# Tracing mutations in a minibinder against a Bacillota acetyltransferase

## The starting design

The target was a ribosomal-protein-alanine N-acetyltransferase from Bacillota, and the design was a 72-residue helical minibinder.

Target sequence: MKKLFTEIPYIKTERLVLRKIEETDAGGLSELAHSPNVYRYLPTFLFEQKYEDVHEVIRRLYDECFNESIILGVFMEEEFCGLAEIYGYRENTHKASIGCRFLERWWGKGIATETVGALVRCLTREAGIEIISASTMVENKSISHVVEKNEFLLVVSGVDEDWGYPQPTPANKWIWLL

Starting binder sequence: MKFFYFDDDYEEKFEEVLEEMKEFAEEVERKGGKNNRTARIVRKLIRFFKDEPFSAEAAIKALERFLDRFKK

Structure prediction before any mutation:
Amino acid sequence: MKKLFTEIPYIKTERLVLRKIEETDAGGLSELAHSPNVYRYLPTFLFEQKYEDVHEVIRRLYDECFNESIILGVFMEEEFCGLAEIYGYRENTHKASIGCRFLERWWGKGIATETVGALVRCLTREAGIEIISASTMVENKSISHVVEKNEFLLVVSGVDEDWGYPQPTPANKWIWLL
Amino acid sequence: MKFFYFDDDYEEKFEEVLEEMKEFAEEVERKGGKNNRTARIVRKLIRFFKDEPFSAEAAIKALERFLDRFKK
Repeated sequence: MKKLFTEIPYIKTERLVLRKIEETDAGGLSELAHSPNVYRYLPTFLFEQKYEDVHEVIRRLYDECFNESIILGVFMEEEFCGLAEIYGYRENTHKASIGCRFLERWWGKGIATETVGALVRCLTREAGIEIISASTMVENKSISHVVEKNEFLLVVSGVDEDWGYPQPTPANKWIWLL
Repeated sequence: MKFFYFDDDYEEKFEEVLEEMKEFAEEVERKGGKNNRTARIVRKLIRFFKDEPFSAEAAIKALERFLDRFKK
């Protein structure tokens, strides 16, 4: 991911700040990582769940993790809401992938939609990305509205992917095109 | 991650659908210019499926749906 960004992004929207996770964010990050409803429709291998000690997670977010992902905290009025993630950088095709996840009390408030919009603007205006992909579980019916509001197109429906579960995960693949 | 199977029928069909998409984009460009949004989207779809193919069957179905939608 260092070829995509030389510094960890700082992104502002109308209501949100997307920024580097710091040690003072340990409480919110730990709460998120231990919220089973948040991860119902997500891969089993997300970095905030890799280590039992949240301080170990924070220490490695911009070291070990940064080789494959850029993970930002999402904040509303300085309150931790969840995570935004950029991964899957393909230099030869100018492609990146995105994901996000939020504490359950922040659902239904347009935060995911605003976060996805912020990532699209950052990737296209600041990082030269031309194709942005997102993968969603087929079973996650509500997430389609988030990506569709950001003008993502559904390009493949119900393709089996390895999300770390014992069986392949049927996923929808979405792209945003510059 | 690459999901193409070496099946002669599917691989040949995939290339035929890609060529049809390319010809459609060229037709749209002749009528609406190189900056036409539909032609740009079609050409980026071609690039996406050539560079990161899923199973040939899944890719063929997706491209055919896009071609049908754009021809309307």

All structures and outcomes here are model predictions, plausible but untested by experiment.

The binder's second helix lay against the target's strands. From that helix, Ile41 touched target Leu177, Lys44 hydrogen-bonded to the backbone of Leu178, and Arg47 formed a salt bridge with Glu130. Binder Phe48 rested on target Lys95, Val155 and Ile175, and Phe49 on Val155 and Val156. In the binder's following loop, Glu52 paired with target Lys95, while Phe54 met Val156 and Lys173. Phe66, in the third helix, covered target Leu153 and Val155.

Each trial mutated the best design so far, called the parent. Mutated positions always belong to the binder.

## Trial 1: glutamine at 44

Glutamine in place of Lys44 left predicted affinity about level, and the parent stayed. The lysine's hydrogen bond to the target's Leu178 backbone gave way to one with the Glu130 backbone, plus packing against Ile131 and Leu177. Binder Arg40 took over at Leu178, so the charge at 44 seemed dispensable.

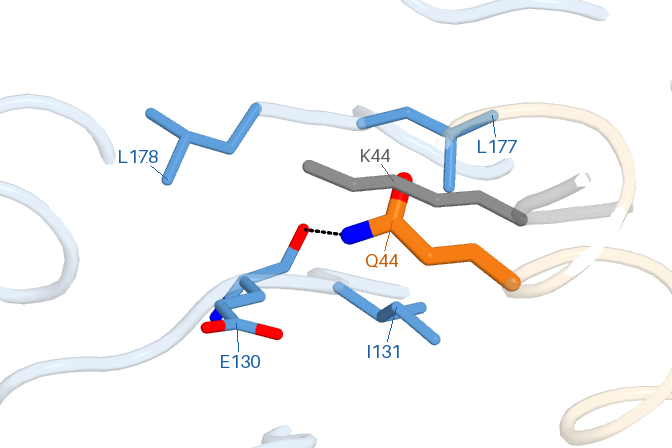
Glutamine in place of Lys44 near target Glu130, Ile131, Leu177 and Leu178, with the old side chain gray, the new one orange and target residues blue. Each close-up shows one of several predicted models, with close polar atoms joined by dashes; a bond that most other predictions lack is treated as absent in the text.

## Trial 2: tryptophan at 52, leucine at 66

Tryptophan in place of Glu52, with leucine in place of Phe66, made a poorer predicted binder and was dropped. The model could not place this variant reliably. Tryptophan could not keep the salt bridge to target Lys95, and leucine offered less surface to Leu153 and Val155, but their effects were not separable.

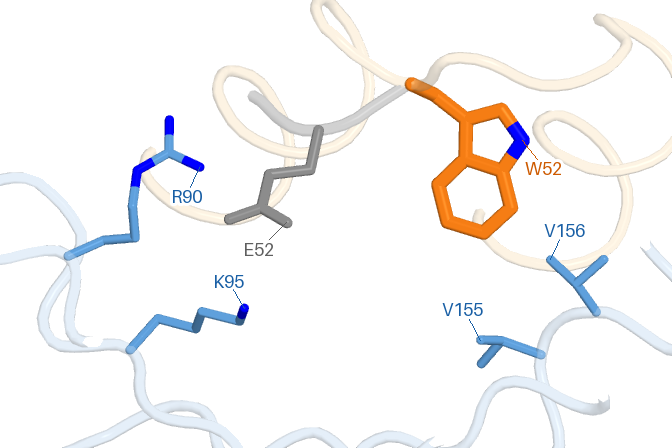
Tryptophan in place of Glu52, with target Arg90, Lys95, Val155 and Val156.

## Trial 3: arginine at 52

With arginine in place of Glu52, the design ranked about the same, so the parent was retained. The arginine made no lasting contact, but binder Asp51 formed salt bridges to target Arg90 and Lys95, perhaps compensating. Binder Phe54 also reached Val159, while Phe48 lost Lys95 and Phe66 lost Leu153.

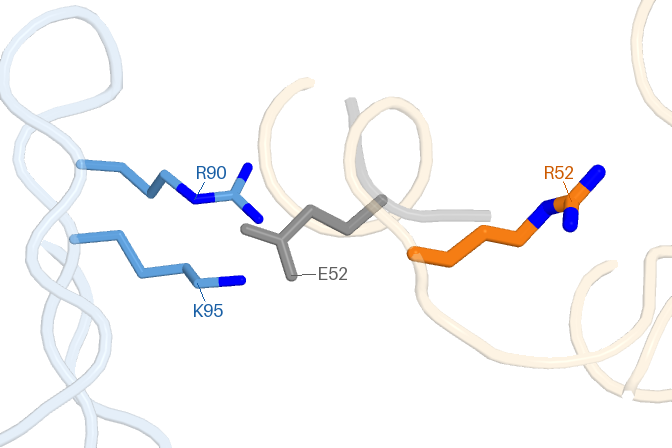
Arginine in place of Glu52, with target Arg90 and Lys95.

## Trial 4: tyrosine at 48, threonine at 58

Tyrosine in place of Phe48 and threonine in place of Ala58 raised predicted affinity sharply, giving a new parent. Tyr48 kept the old ring's contacts and added target Ile131; its hydroxyl may suit a patch mixing hydrophobic side chains with charged Lys95. In the third helix, Thr58 sat against target Val156, which alanine had only grazed. Either mutation could have supplied the gain.

Elsewhere, binder Phe49 lost Val155 and Phe66 lost Leu153. Asp51 paired with target Arg90 and Lys95, and Phe54 reached Val159, though these had also appeared in trial 3 without benefit.

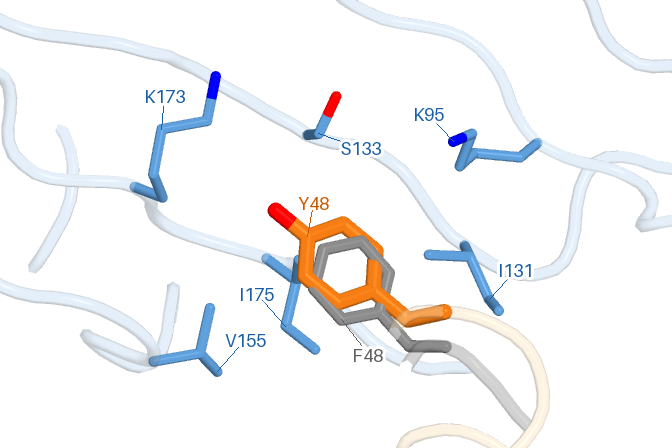
Tyrosine in place of Phe48, with target Lys95, Ile131, Ser133, Val155, Lys173 and Ile175.

## Trial 5: phenylalanine at 44, tyrosine at 49

Phenylalanine in place of Lys44 and tyrosine in place of Phe49 were predicted to impair binding severely, and neither was kept. No dependable binding mode emerged. A rigid ring may have fitted badly where lysine had met target Ile131, Leu177 and Leu178, or the added hydroxyl may have been unwelcome near Val156.

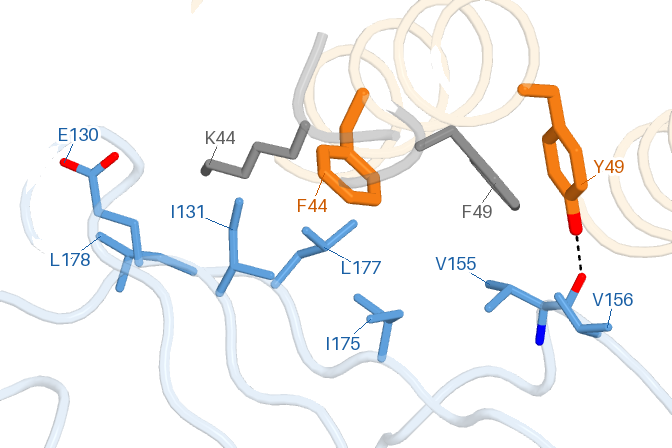
Phenylalanine in place of Lys44 and tyrosine in place of Phe49, with target residues including Ile131, Val156 and Leu177.

## Trial 6: leucine at 66

Leucine in place of Phe66 made little difference to predicted binding, and the parent stood. Leucine still touched target Val155, suggesting that this contact needed no ring, although binder Asp51 lost its bridge to Lys95. This cast suspicion on the tryptophan in trial 2, albeit in a different parent.

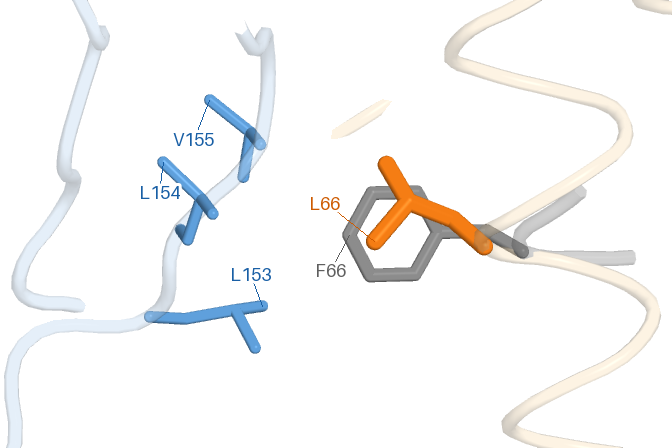
Leucine in place of Phe66, with target Leu153, Leu154 and Val155.

## Trial 7: lysine at 19

Lysine in place of Glu19 ranked level with the parent and was not adopted. Neither side chain engaged the target from this spot in the first helix, which probably explained why reversing the charge mattered so little.

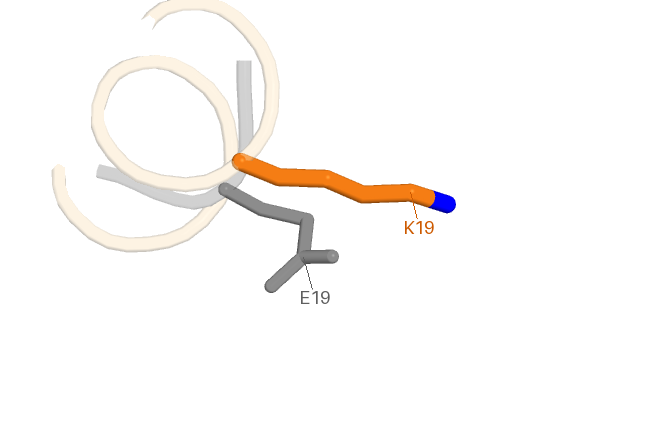
Lysine in place of Glu19, with no target residue near enough to draw.

## Trial 8: alanine at 49

Predicted affinity fell steeply with alanine in place of Phe49, so the parent remained. Trimming the ring that had rested on target Val156 to a methyl group left the complex without a convincing arrangement. This lone mutation implied that Phe49 mattered greatly, perhaps both covering the valine and supporting the binder's own fold.

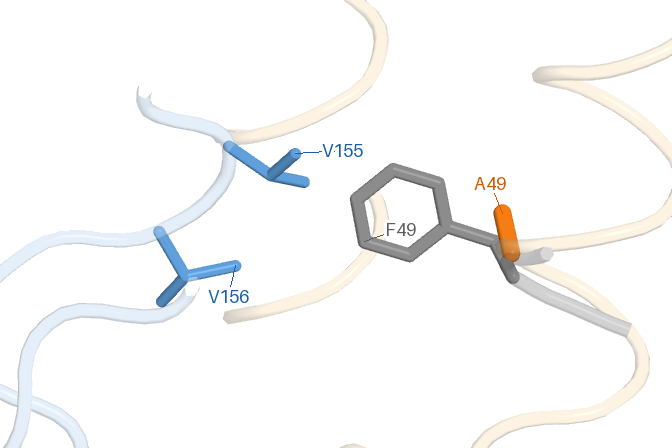
Alanine in place of Phe49, with target Val155 and Val156.

## Trial 9: glutamate at 40, lysine at 54

The variant with glutamate in place of Arg40 and lysine in place of Phe54 was predicted to bind worse and was discarded. Neither residue at 40 held a steady contact, though binder Arg37 now bonded to the target's Leu178 backbone. Lys54 kept Val156 but lost Val159 and Lys173. Reduced packing and a positive charge near Lys173 were plausible causes, but the glutamate could not be excluded.

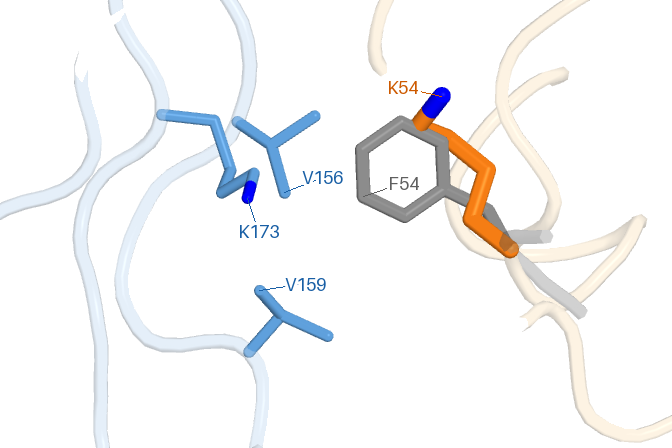
Lysine in place of Phe54, with target Val156, Val159 and Lys173.

## Trial 10: proline at 49, tryptophan at 66

Proline in place of Phe49, alongside tryptophan in place of Phe66, ranked far lower and was set aside. Its position on the target was uncertain. Proline removed the ring from target Val156 and tends to disrupt helices, which could have sufficed whatever the bulkier tryptophan did near Val155.

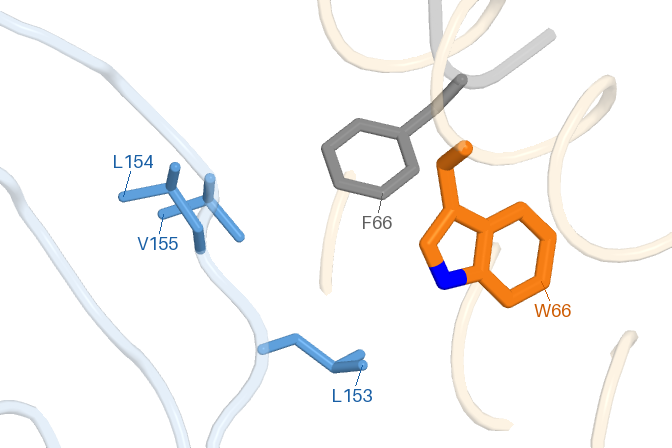
Tryptophan in place of Phe66, laid onto the parent's pose beside target Leu153, Leu154 and Val155.

## Trial 11: tyrosine at 44, glutamine at 47

Tyrosine in place of Lys44 and glutamine in place of Arg47 gave a much poorer predicted binder, leaving the parent unchanged. The model found no trustworthy placement. Arg47 had touched target Ile131 and paired with Glu130, a salt bridge that neutral glutamine could not form. A ring at 44 was also suspect, as in trial 5, but was never tried alone.

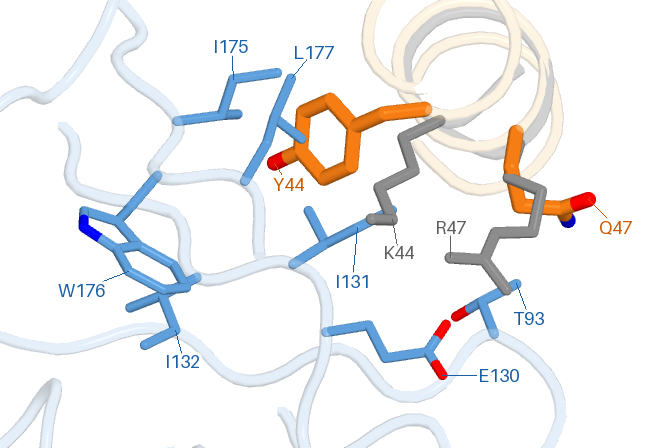
Tyrosine in place of Lys44 and glutamine in place of Arg47, laid onto the parent's pose near target residues including Glu130, Ile131 and Leu177.

## Trial 12: leucine at 48, methionine at 66

With leucine in place of Tyr48 and methionine in place of Phe66, predicted affinity fell heavily, and both were dropped. No reliable complex resulted. Since position 66 had tolerated losing its ring, the likelier cause was leucine failing to span target Lys95, Ile131, Val155 and Ile175 as tyrosine had.

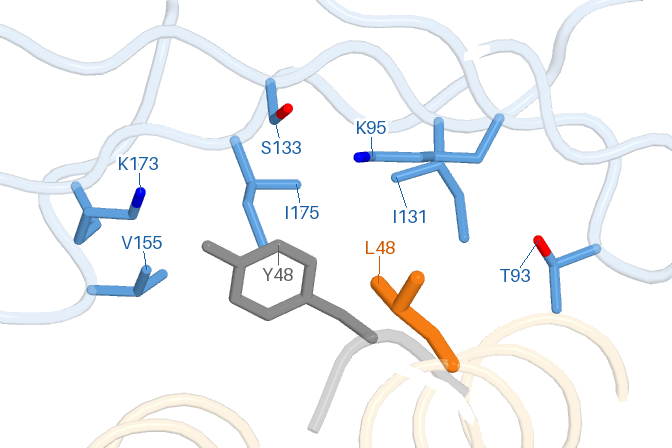
Leucine in place of Tyr48, with target residues including Lys95, Ile131, Val155 and Ile175.

## Trial 13: histidine at 41, asparagine at 51

Histidine in place of Ile41 and asparagine in place of Asp51 were predicted to improve binding, and both entered the parent. His41 stayed against target Leu177 and added a hydrogen bond to its backbone, something isoleucine's side chain cannot do. Asn51, at the end of the second helix, kept touching target Thr93 but gave up the salt bridges to Arg90 and Lys95. The new bond may have driven the gain, though neither mutation was isolated.

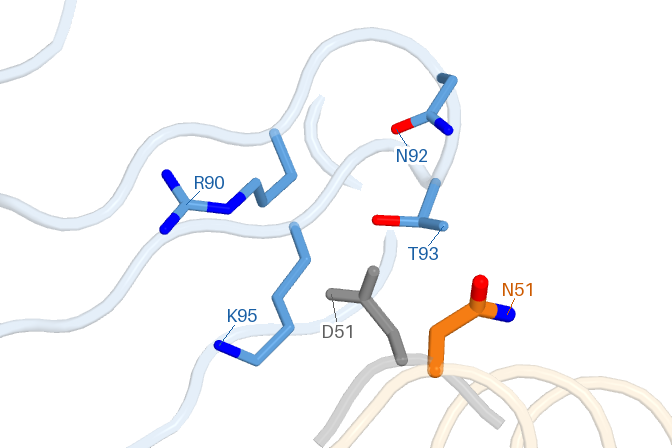
Asparagine in place of Asp51, with target Arg90, Asn92, Thr93 and Lys95.

## Trial 14: leucine at 41, leucine at 65

Leucine in place of both His41 and Arg65 ranked much lower and was not carried forward. Leu41 still touched target Leu177 but could not bond to its backbone. In the third helix, Arg65 had bonded to the backbone of target Val155, whereas Leu65 made no steady contact. Both losses may have left polar strand atoms without partners.

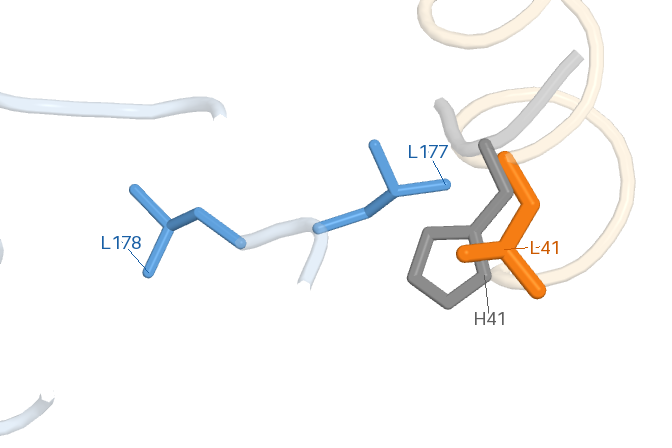
Leucine in place of His41, with target Leu177 and Leu178.

## Trial 15: phenylalanine at 41, valine at 49

Phenylalanine in place of His41, with valine in place of Phe49, was predicted to bind worse, and the parent held. Phe41 reached target Leu153 as well as Leu177, but the backbone bond was gone. Both Val49 and binder Phe54 lost target Val156. New packing of binder Arg65 against Leu154 and Val155 apparently did not make up the difference.

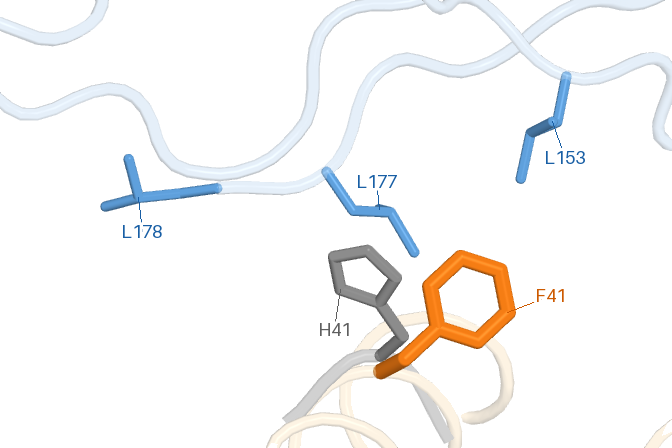
Phenylalanine in place of His41, with target Leu153, Leu177 and Leu178.

## Trial 16: tyrosine at 41, methionine at 58

Tyrosine in place of His41 and methionine in place of Thr58 lowered predicted affinity and were discarded. Met58 extended from target Val156 to Val159, while Tyr41 touched Leu177 without bonding to its backbone. Every replacement of His41 had lost that bond and ranked lower, although each came with another mutation.

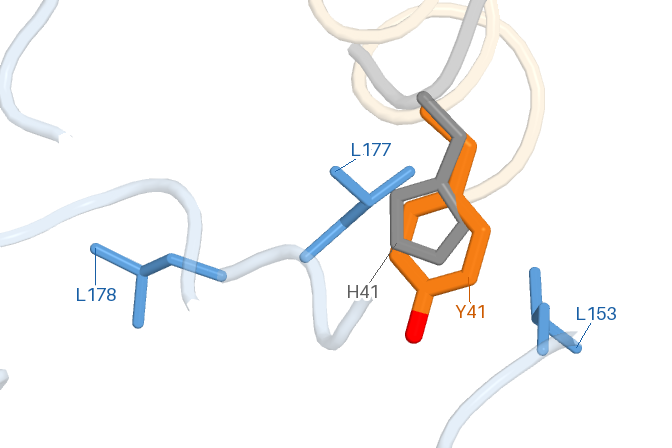
Tyrosine in place of His41, with target Leu153, Leu177 and Leu178.

## Trial 17: leucine at 44

Leucine in place of Lys44 made a better predicted binder, which became the parent. It kept the packing against target Ile131 and Leu177 but gave up Glu130 and Leu178, whose backbone now bonded to binder His41. A compact, nonpolar side chain probably suited these hydrophobic neighbors better than lysine or glutamine, without an aromatic ring's bulk.

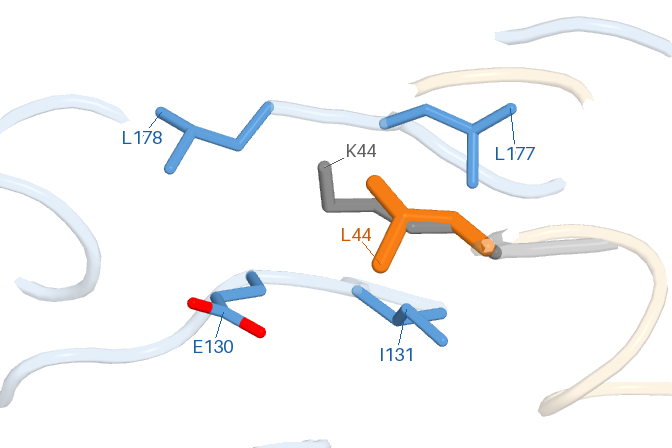
Leucine in place of Lys44, with target Glu130, Ile131, Leu177 and Leu178.

## Trial 18: glycine at 9, lysine at 32

Predicted affinity rose with glycine in place of Asp9 and lysine in place of Gly32, and both were kept. Neither position, in a loop and the first helix respectively, engaged the target before or after. Binder Glu52 gained packing against target Lys95, but the contacts did not really explain the result. Lysine favors helices more than glycine does, so the binder's fold may have benefited.

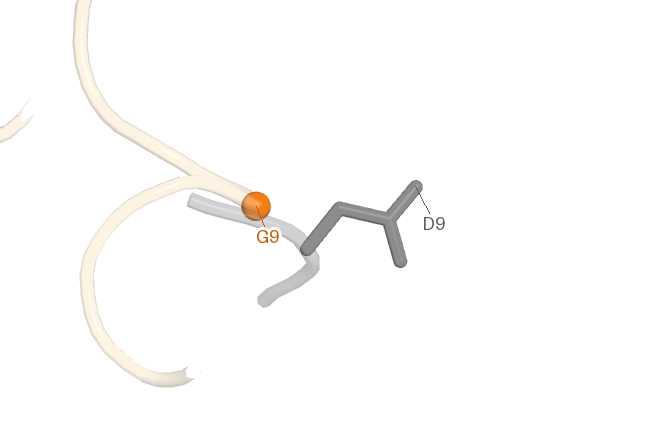
Glycine in place of Asp9, with no target residue near enough to draw.

## The final design

The design from trial 18 was the best overall, a far better predicted binder than the start, with a confidently modelled interface. It carried Gly9, Lys32, His41, Leu44, Tyr48, Asn51 and Thr58.

Final binder sequence: MKFFYFDDGYEEKFEEVLEEMKEFAEEVERKKGKNNRTARHVRLLIRYFKNEPFSAETAIKALERFLDRFKK

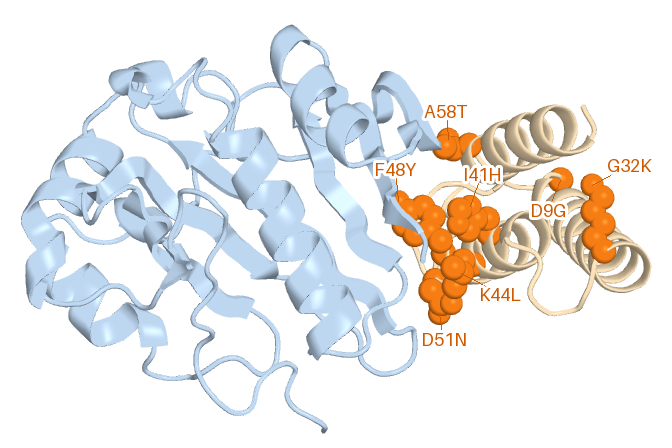
The whole final complex, with the target pale blue, the binder pale orange and side chains that differ from the start as orange spheres.

## What this target wants from a binder

The predictions favored hydrophobic cover over the target's strands. Binder Tyr48 spanned Lys95, Ile131, Val155 and Ile175, while Phe49, Phe54 and the small Thr58 gathered around Val156. Leucine suited position 44, against Ile131 and Leu177, with Leu45 also touching Leu177. Position 66 accepted phenylalanine or leucine over Val155.

Around this patch, the predictions favored hydrogen bonds to the target's backbone: binder His41 to Leu177 and Leu178, Arg40 to Leu178, Arg65 to Leu154 and Val155, and Arg47 to Thr93. Arg47 also paired with target Glu130. Acidic residues at binder positions 51 and 52 each seemed dispensable.

The clearest thing to avoid was stripping the ring from Phe49, and every replacement there came with lower predicted affinity. On the weaker evidence of paired mutations, the predictions also disfavored aromatic rings at 44, leucine at 48, tryptophan at 52, lysine at 54, and giving up His41, Arg47 or Arg65.